Side-chain requirements of a nanobody against a Bacillota transcription regulator

The site on this target, a transcription regulator from Bacillota, is a largely helical surface where acidic and basic side chains lie close to a few nonpolar ones. A binder has to cover the nonpolar groups while leaving the neighbouring charges either paired or solvated. All structures and binding changes described here are computed, not measured in a laboratory.

Target sequence: MGMEYFGDKLRALRMEKKLTQNDLAARLGIVGASVSSYEKNKQYPSVEVLIQLCQTFDVSADYLLGLSDDKNFNTSTLTEEQLQIVLRLINEFEQSNVLKER

Starting nanobody: QVQLVESGGGLVQAGGSLRLSCAASGRIPSTAYFGWFRQAPGKEREFVAVVNWSTGRADYAHSVKGRFTISRDNAKNTVYLQMNSLKPEDTAVYYCAVDSDGSDFEKDGYWGQGTQVTVSS

Numbering runs sequentially along each chain, without an antibody scheme, and all mutations are in the nanobody. Initially, its CDR1 residue Y33 hydrogen bonds to target D8 and R11, while CDR2 lies over target Y5, D8, K9 and A12. Nanobody F47, V50 and F105 gather around target M15, and the CDR3 backbone hydrogen bonds to target R11 and R14. This design is the first running best, and each candidate is made from, and compared with, the running best at that point.

(1) D59W, in CDR2, is expected to reduce affinity greatly. The aspartate rests on target A12, close to the like charge of target D8. Tryptophan removes that repulsion but adds considerable bulk. No reliable binding arrangement emerges, so the cause of the loss remains open.

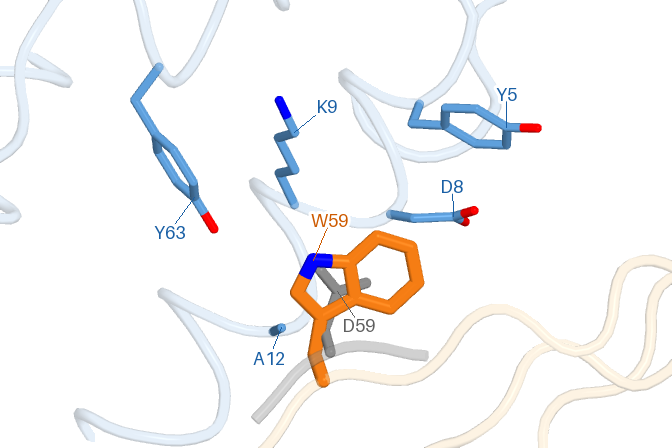
D59W near target Y5, D8, K9 and A12, with the old side chain gray, the new one orange and target residues blue. In every panel, a dashed line is a polar contact in that particular model; the description keeps to bonds found in a majority of the models.

(2) R57F in CDR2 with S103Q in CDR3 has a strongly negative predicted effect. R57 lies along target Y5, D8 and K9 and forms a salt bridge with that aspartate, which phenylalanine cannot do. Nanobody S103 makes a backbone hydrogen bond to target R14. The new contacts are uncertain, and neither mutation can be blamed individually.

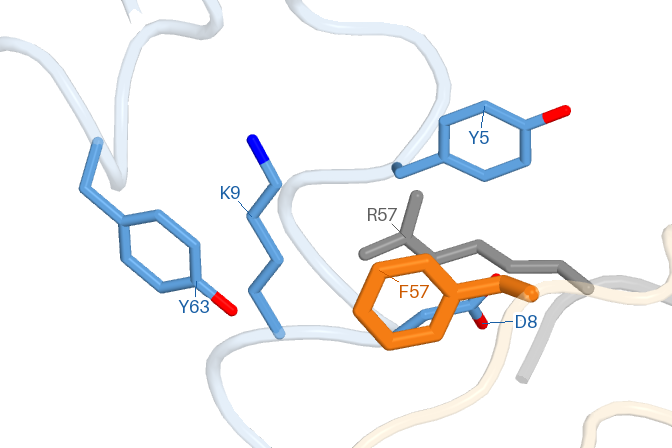
R57F beside target Y5, D8, K9 and Y63.

(3) R57F and D59W together are expected to enhance affinity, and both enter the running best. F57 keeps the packing against target Y5, D8 and K9, giving up the salt bridge but also removing a positive charge near the lysine. W59 spreads over target R11, A12 and M15. The nanobody shifts: its N52 gains a hydrogen bond to target D8 and its T55 meets target Y5, while Y33 loses its hydrogen bond to target R11, E44 its salt bridge to target K18, and F47 its contact with target A12. Since D59W alone is unfavorable, the tryptophan appears to depend on F57, perhaps because the two rings settle together in the shifted position.

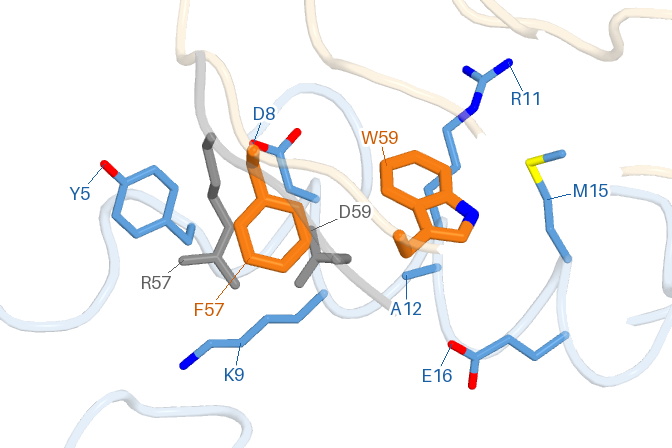
R57F and D59W with target Y5, D8, K9, R11, A12 and M15.

(4) For F57N, the predicted effect is strongly negative. The phenyl ring covers target Y5, D8 and K9, whereas the asparagine variant cannot be placed with confidence. A small, polar amide probably replaces little of that packing surface.

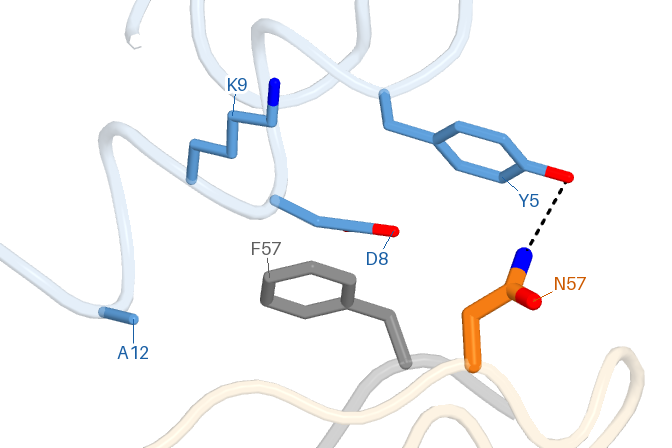
F57N alongside target Y5, D8, K9 and A12.

(5) F57V combined with the CDR3 mutation D104N is expected to reduce affinity sharply. In the running best, D104 forms a salt bridge with target R14, contacts target T20 and hydrogen bonds to the backbone of target Q21. Asparagine lacks the charge, and valine lacks the reach of F57. Either could matter, as the resulting complex is poorly defined.

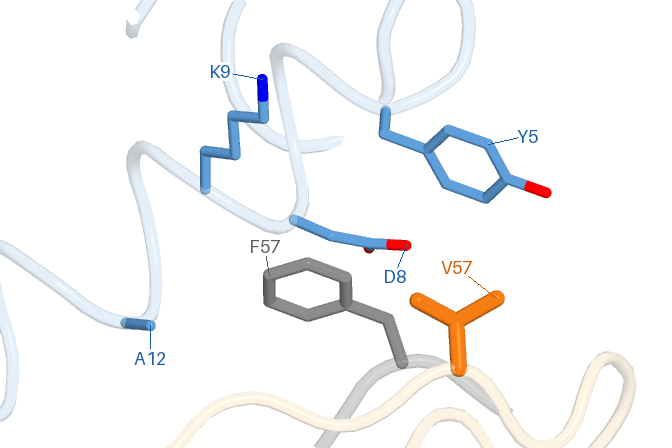
F57V with target Y5, D8, K9 and A12.

(6) Y33N, F57M and W59H jointly give a large predicted loss of affinity. The three original aromatic residues of CDR1 and CDR2 span the target from Y5 to M15. Each replacement is smaller, which plausibly thins the packing, although no dependable model shows where they would sit.

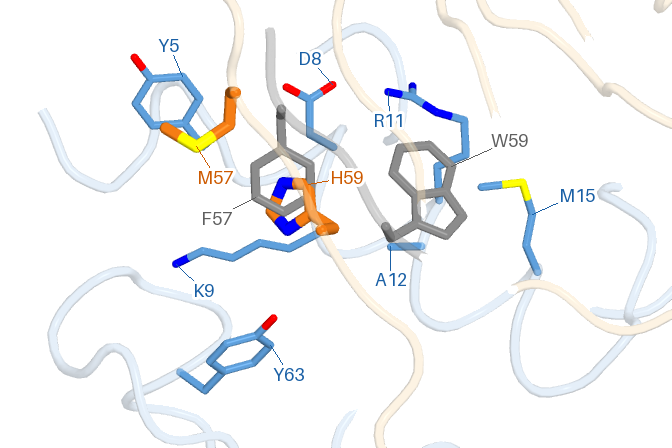
W59H and F57M among target Y5, D8, K9, R11, A12 and M15.

(7) With N52F, F57M and S103R, the predicted effect is strongly negative. Phenylalanine cannot reproduce the hydrogen bond from N52 to target D8, and methionine removes the ring at position 57. S103, whose backbone now bonds to target R11, becomes a cation near that arginine. All are possible liabilities, but the candidate's placement is too uncertain to distinguish them.

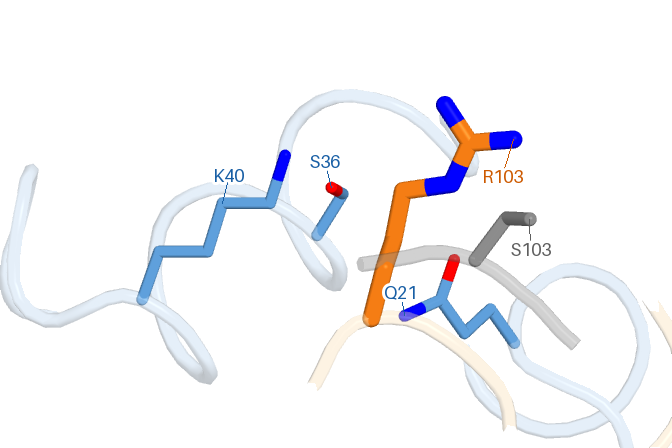
S103R near target Q21, S36 and K40.

(8) K107R, in CDR3, is expected to leave affinity essentially unchanged and is not retained. The lysine has no persistent contact with the target, and arginine only grazes target N22. This is consistent with a charge-preserving exchange at the edge of the interface.

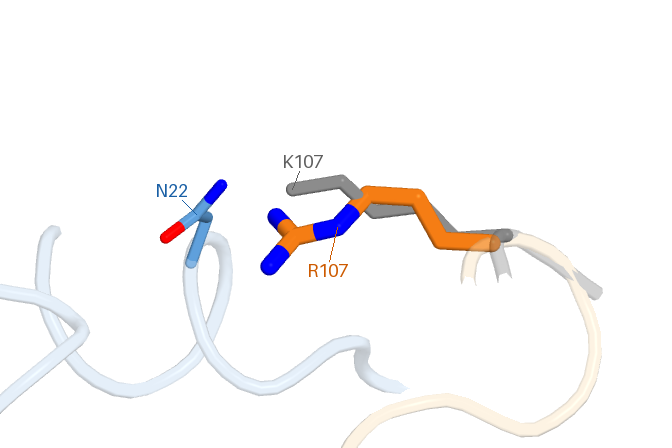
K107R and target N22.

(9) N52S, D101L and G102I are together expected to reduce affinity greatly. Serine loses the hydrogen bond to target D8 and scarcely reaches it. In CDR3, L101 loses the backbone hydrogen bond that D101 makes to target K40 and only brushes target R11. I102 preserves the backbone bond to target Q21, but nanobody D104 leaves target T20. The loss may reflect weakened contacts in both loops.

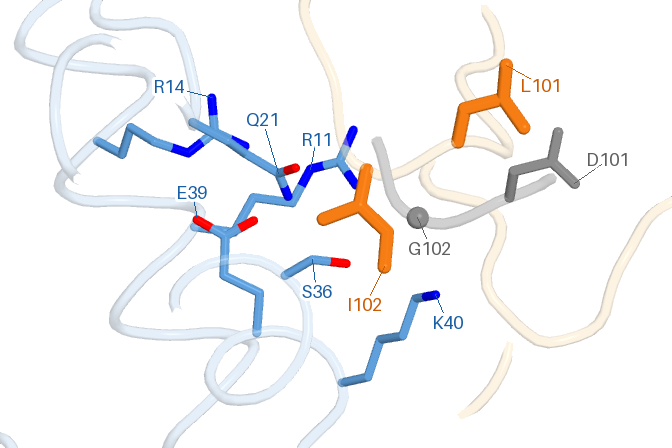
G102I and D101L with target R11, R14, Q21, S36, E39 and K40.

(10) F57M alone has a strongly negative predicted effect. Methionine is hydrophobic and fairly large, yet yields no credible arrangement to replace the ring's contacts with target Y5, D8 and K9. The position therefore seems to need a flat, rigid face as well as nonpolar character. This mutation could by itself account for the results of candidates 6 and 7.

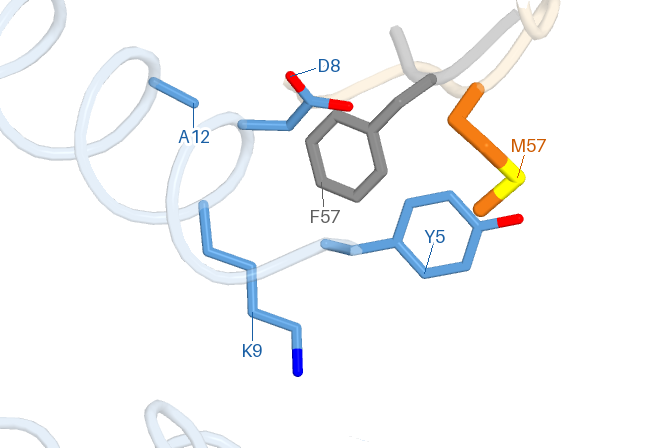
F57M next to target Y5, D8, K9 and A12.

(11) N52Y with G102M is predicted to reduce affinity severely. N52 hydrogen bonds to target D8, and the G102 backbone to target Q21. Both positions receive much larger side chains, so crowding or an altered CDR3 conformation is conceivable, but the new geometry is unresolved.

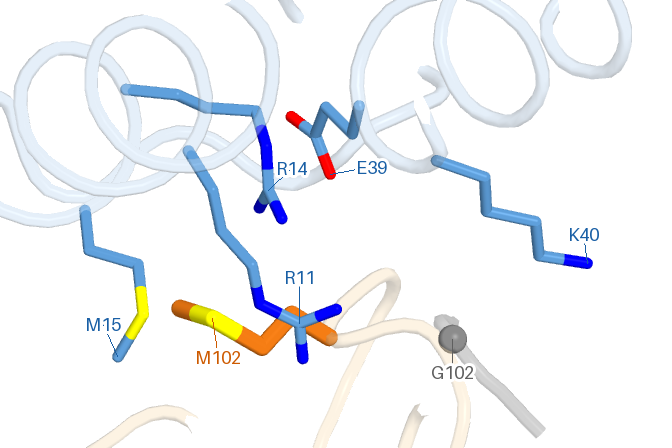
G102M, overlaid on the earlier design's pose, with target R11, R14, M15, E39 and K40.

(12) The predicted effect of F57S, W59D and D104N is strongly negative. The candidate gives up both CDR2 rings, restores an acid that initially lies near target D8, and neutralizes the partner of target R14. It has no well-defined binding mode, and the three contributions cannot be separated.

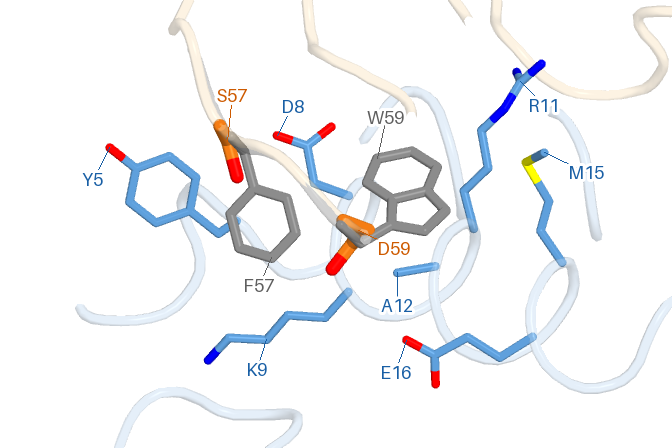
W59D and F57S, overlaid on the earlier design's pose, with target Y5, D8, K9, R11, A12 and M15.

(13) Y33Q, in CDR1, is expected to reduce affinity. Tyrosine lies against target D8 and R11 and hydrogen bonds to the aspartate, while glutamine keeps only the arginine contact. A new backbone hydrogen bond from nanobody S103 to target R14 does not compensate, suggesting that the ring's reach and breadth are useful here.

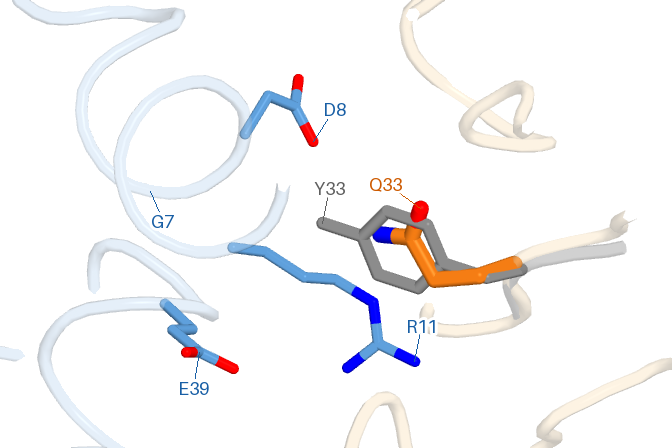
Y33Q beside target G7, D8, R11 and E39.

(14) D99G and S103G, both in CDR3, have a negative predicted effect. The salt bridge from D99 to target R11 disappears, whereas G103 retains the backbone hydrogen bond to that arginine. Nanobody D101 also loses its bond to target K40, and D104 its contact with target T20. The missing charge pair is a likely cause, although two added glycines may also loosen the loop.

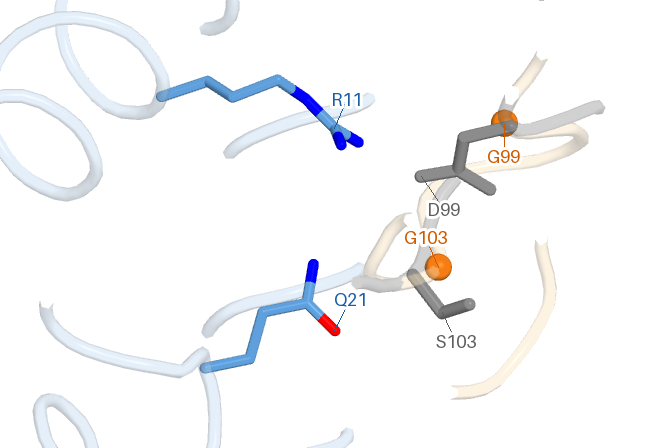
S103G and D99G with target R11 and Q21.

(15) T31D, N52D and S103Q, one in each CDR, are expected to enhance affinity, and this candidate becomes the running best. Where T31 has no stable contact, D31 lies against target K40 and forms both a salt bridge and a backbone hydrogen bond with it. D52 still touches target D8, but exchanges a hydrogen bond for a nearby like charge. Q103 keeps the backbone bond to target R11. Elsewhere, Y33 gains a hydrogen bond to the backbone of target E39, the G102 backbone bonds to target S36, and D104 packs against target Q21, while D101 releases target K40. The new charge pair is an attractive explanation, but no candidate isolates it.

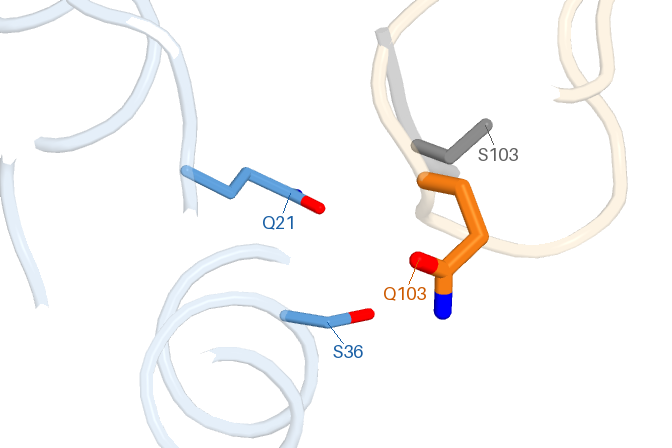
S103Q near target Q21 and S36.

(16) For D101A, the predicted effect is neutral, and the running best stands. The aspartate now only skims target S36, and alanine similarly skims target K40. Nanobody G102 gains a backbone hydrogen bond to target R11 without evident benefit. The carboxylate at position 101 appears dispensable in this background.

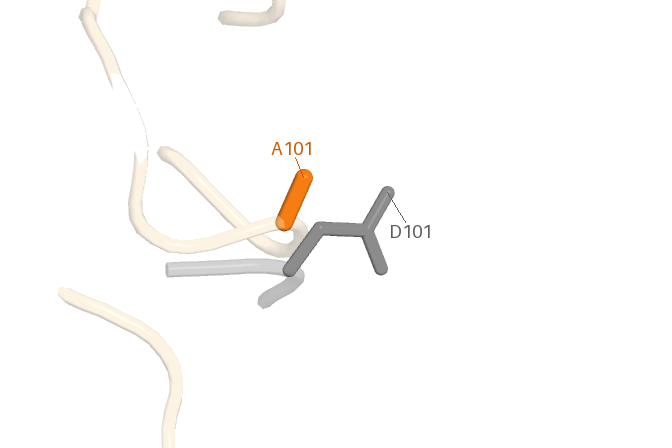
D101A, with no target residue near enough to be drawn.

(17) V50I, in CDR2, is expected to reduce affinity greatly. Valine sits against target M15, and adding a single methylene group leaves the nanobody without a reliable placement. The packing around this methionine may be too tight for a larger side chain.

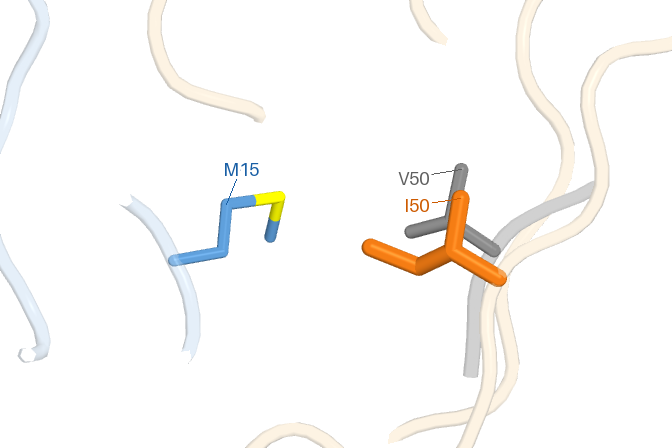
V50I and target M15.

(18) K107V has a positive predicted effect and is carried forward. Neither lysine nor valine at this CDR3 position makes a lasting contact with the target. Nanobody W59 gains packing against target D8, while D31 loses its packing against target K40 but keeps the polar bonds. These small differences do not clearly explain the gain.

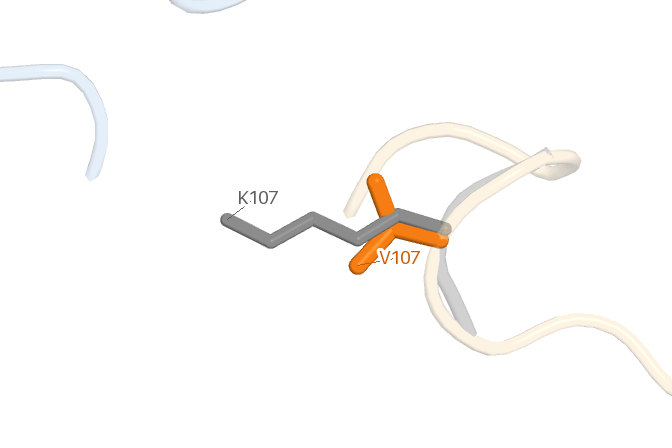
K107V, with no target residue near enough to be drawn.

Candidate 18 is the best design overall. It carries T31D, N52D, R57F, D59W, S103Q and K107V, and is expected to have much higher affinity than the starting nanobody.

Final sequence: QVQLVESGGGLVQAGGSLRLSCAASGRIPSDAYFGWFRQAPGKEREFVAVVDWSTGFAWYAHSVKGRFTISRDNAKNTVYLQMNSLKPEDTAVYYCAVDSDGQDFEVDGYWGQGTQVTVSS

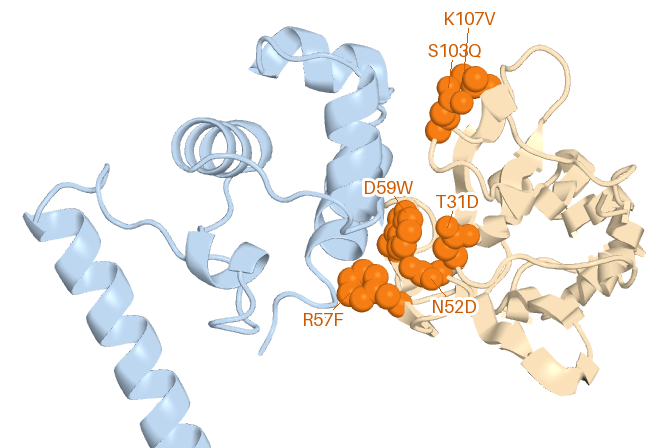
The whole final complex, with the target pale blue, the nanobody pale orange and the side chains that differ from the start as orange spheres.

The predictions favor a binder with an aromatic pair in CDR2: F57 over target Y5, D8 and K9, and W59 over target D8, R11, A12 and M15. Such rings can cover both nonpolar residues and the carbon-rich stems of charged ones. Tryptophan is unfavorable while position 57 remains arginine, and neither methionine nor asparagine substitutes for the phenylalanine. Nanobody Y33 supplies another ring against target R11 and K40, while V50 joins F47 and F105 around target M15.

Around this core, the favored design matches acidic side chains to the target's basic ones: D31 to target K40, D99 to target R11 and D104 to target R14. Support for each pair comes from modelled contacts and combined mutations only. CDR3 positions 102 and 103 hydrogen bond through their backbone, position 101 tolerates alanine, and position 107 prefers valine to lysine for reasons that remain unclear. The predictions argue against replacing the aromatic residues with smaller ones or enlarging V50, and, less directly, against placing bulky rings at position 52 or removing the acids that face target R11 and R14.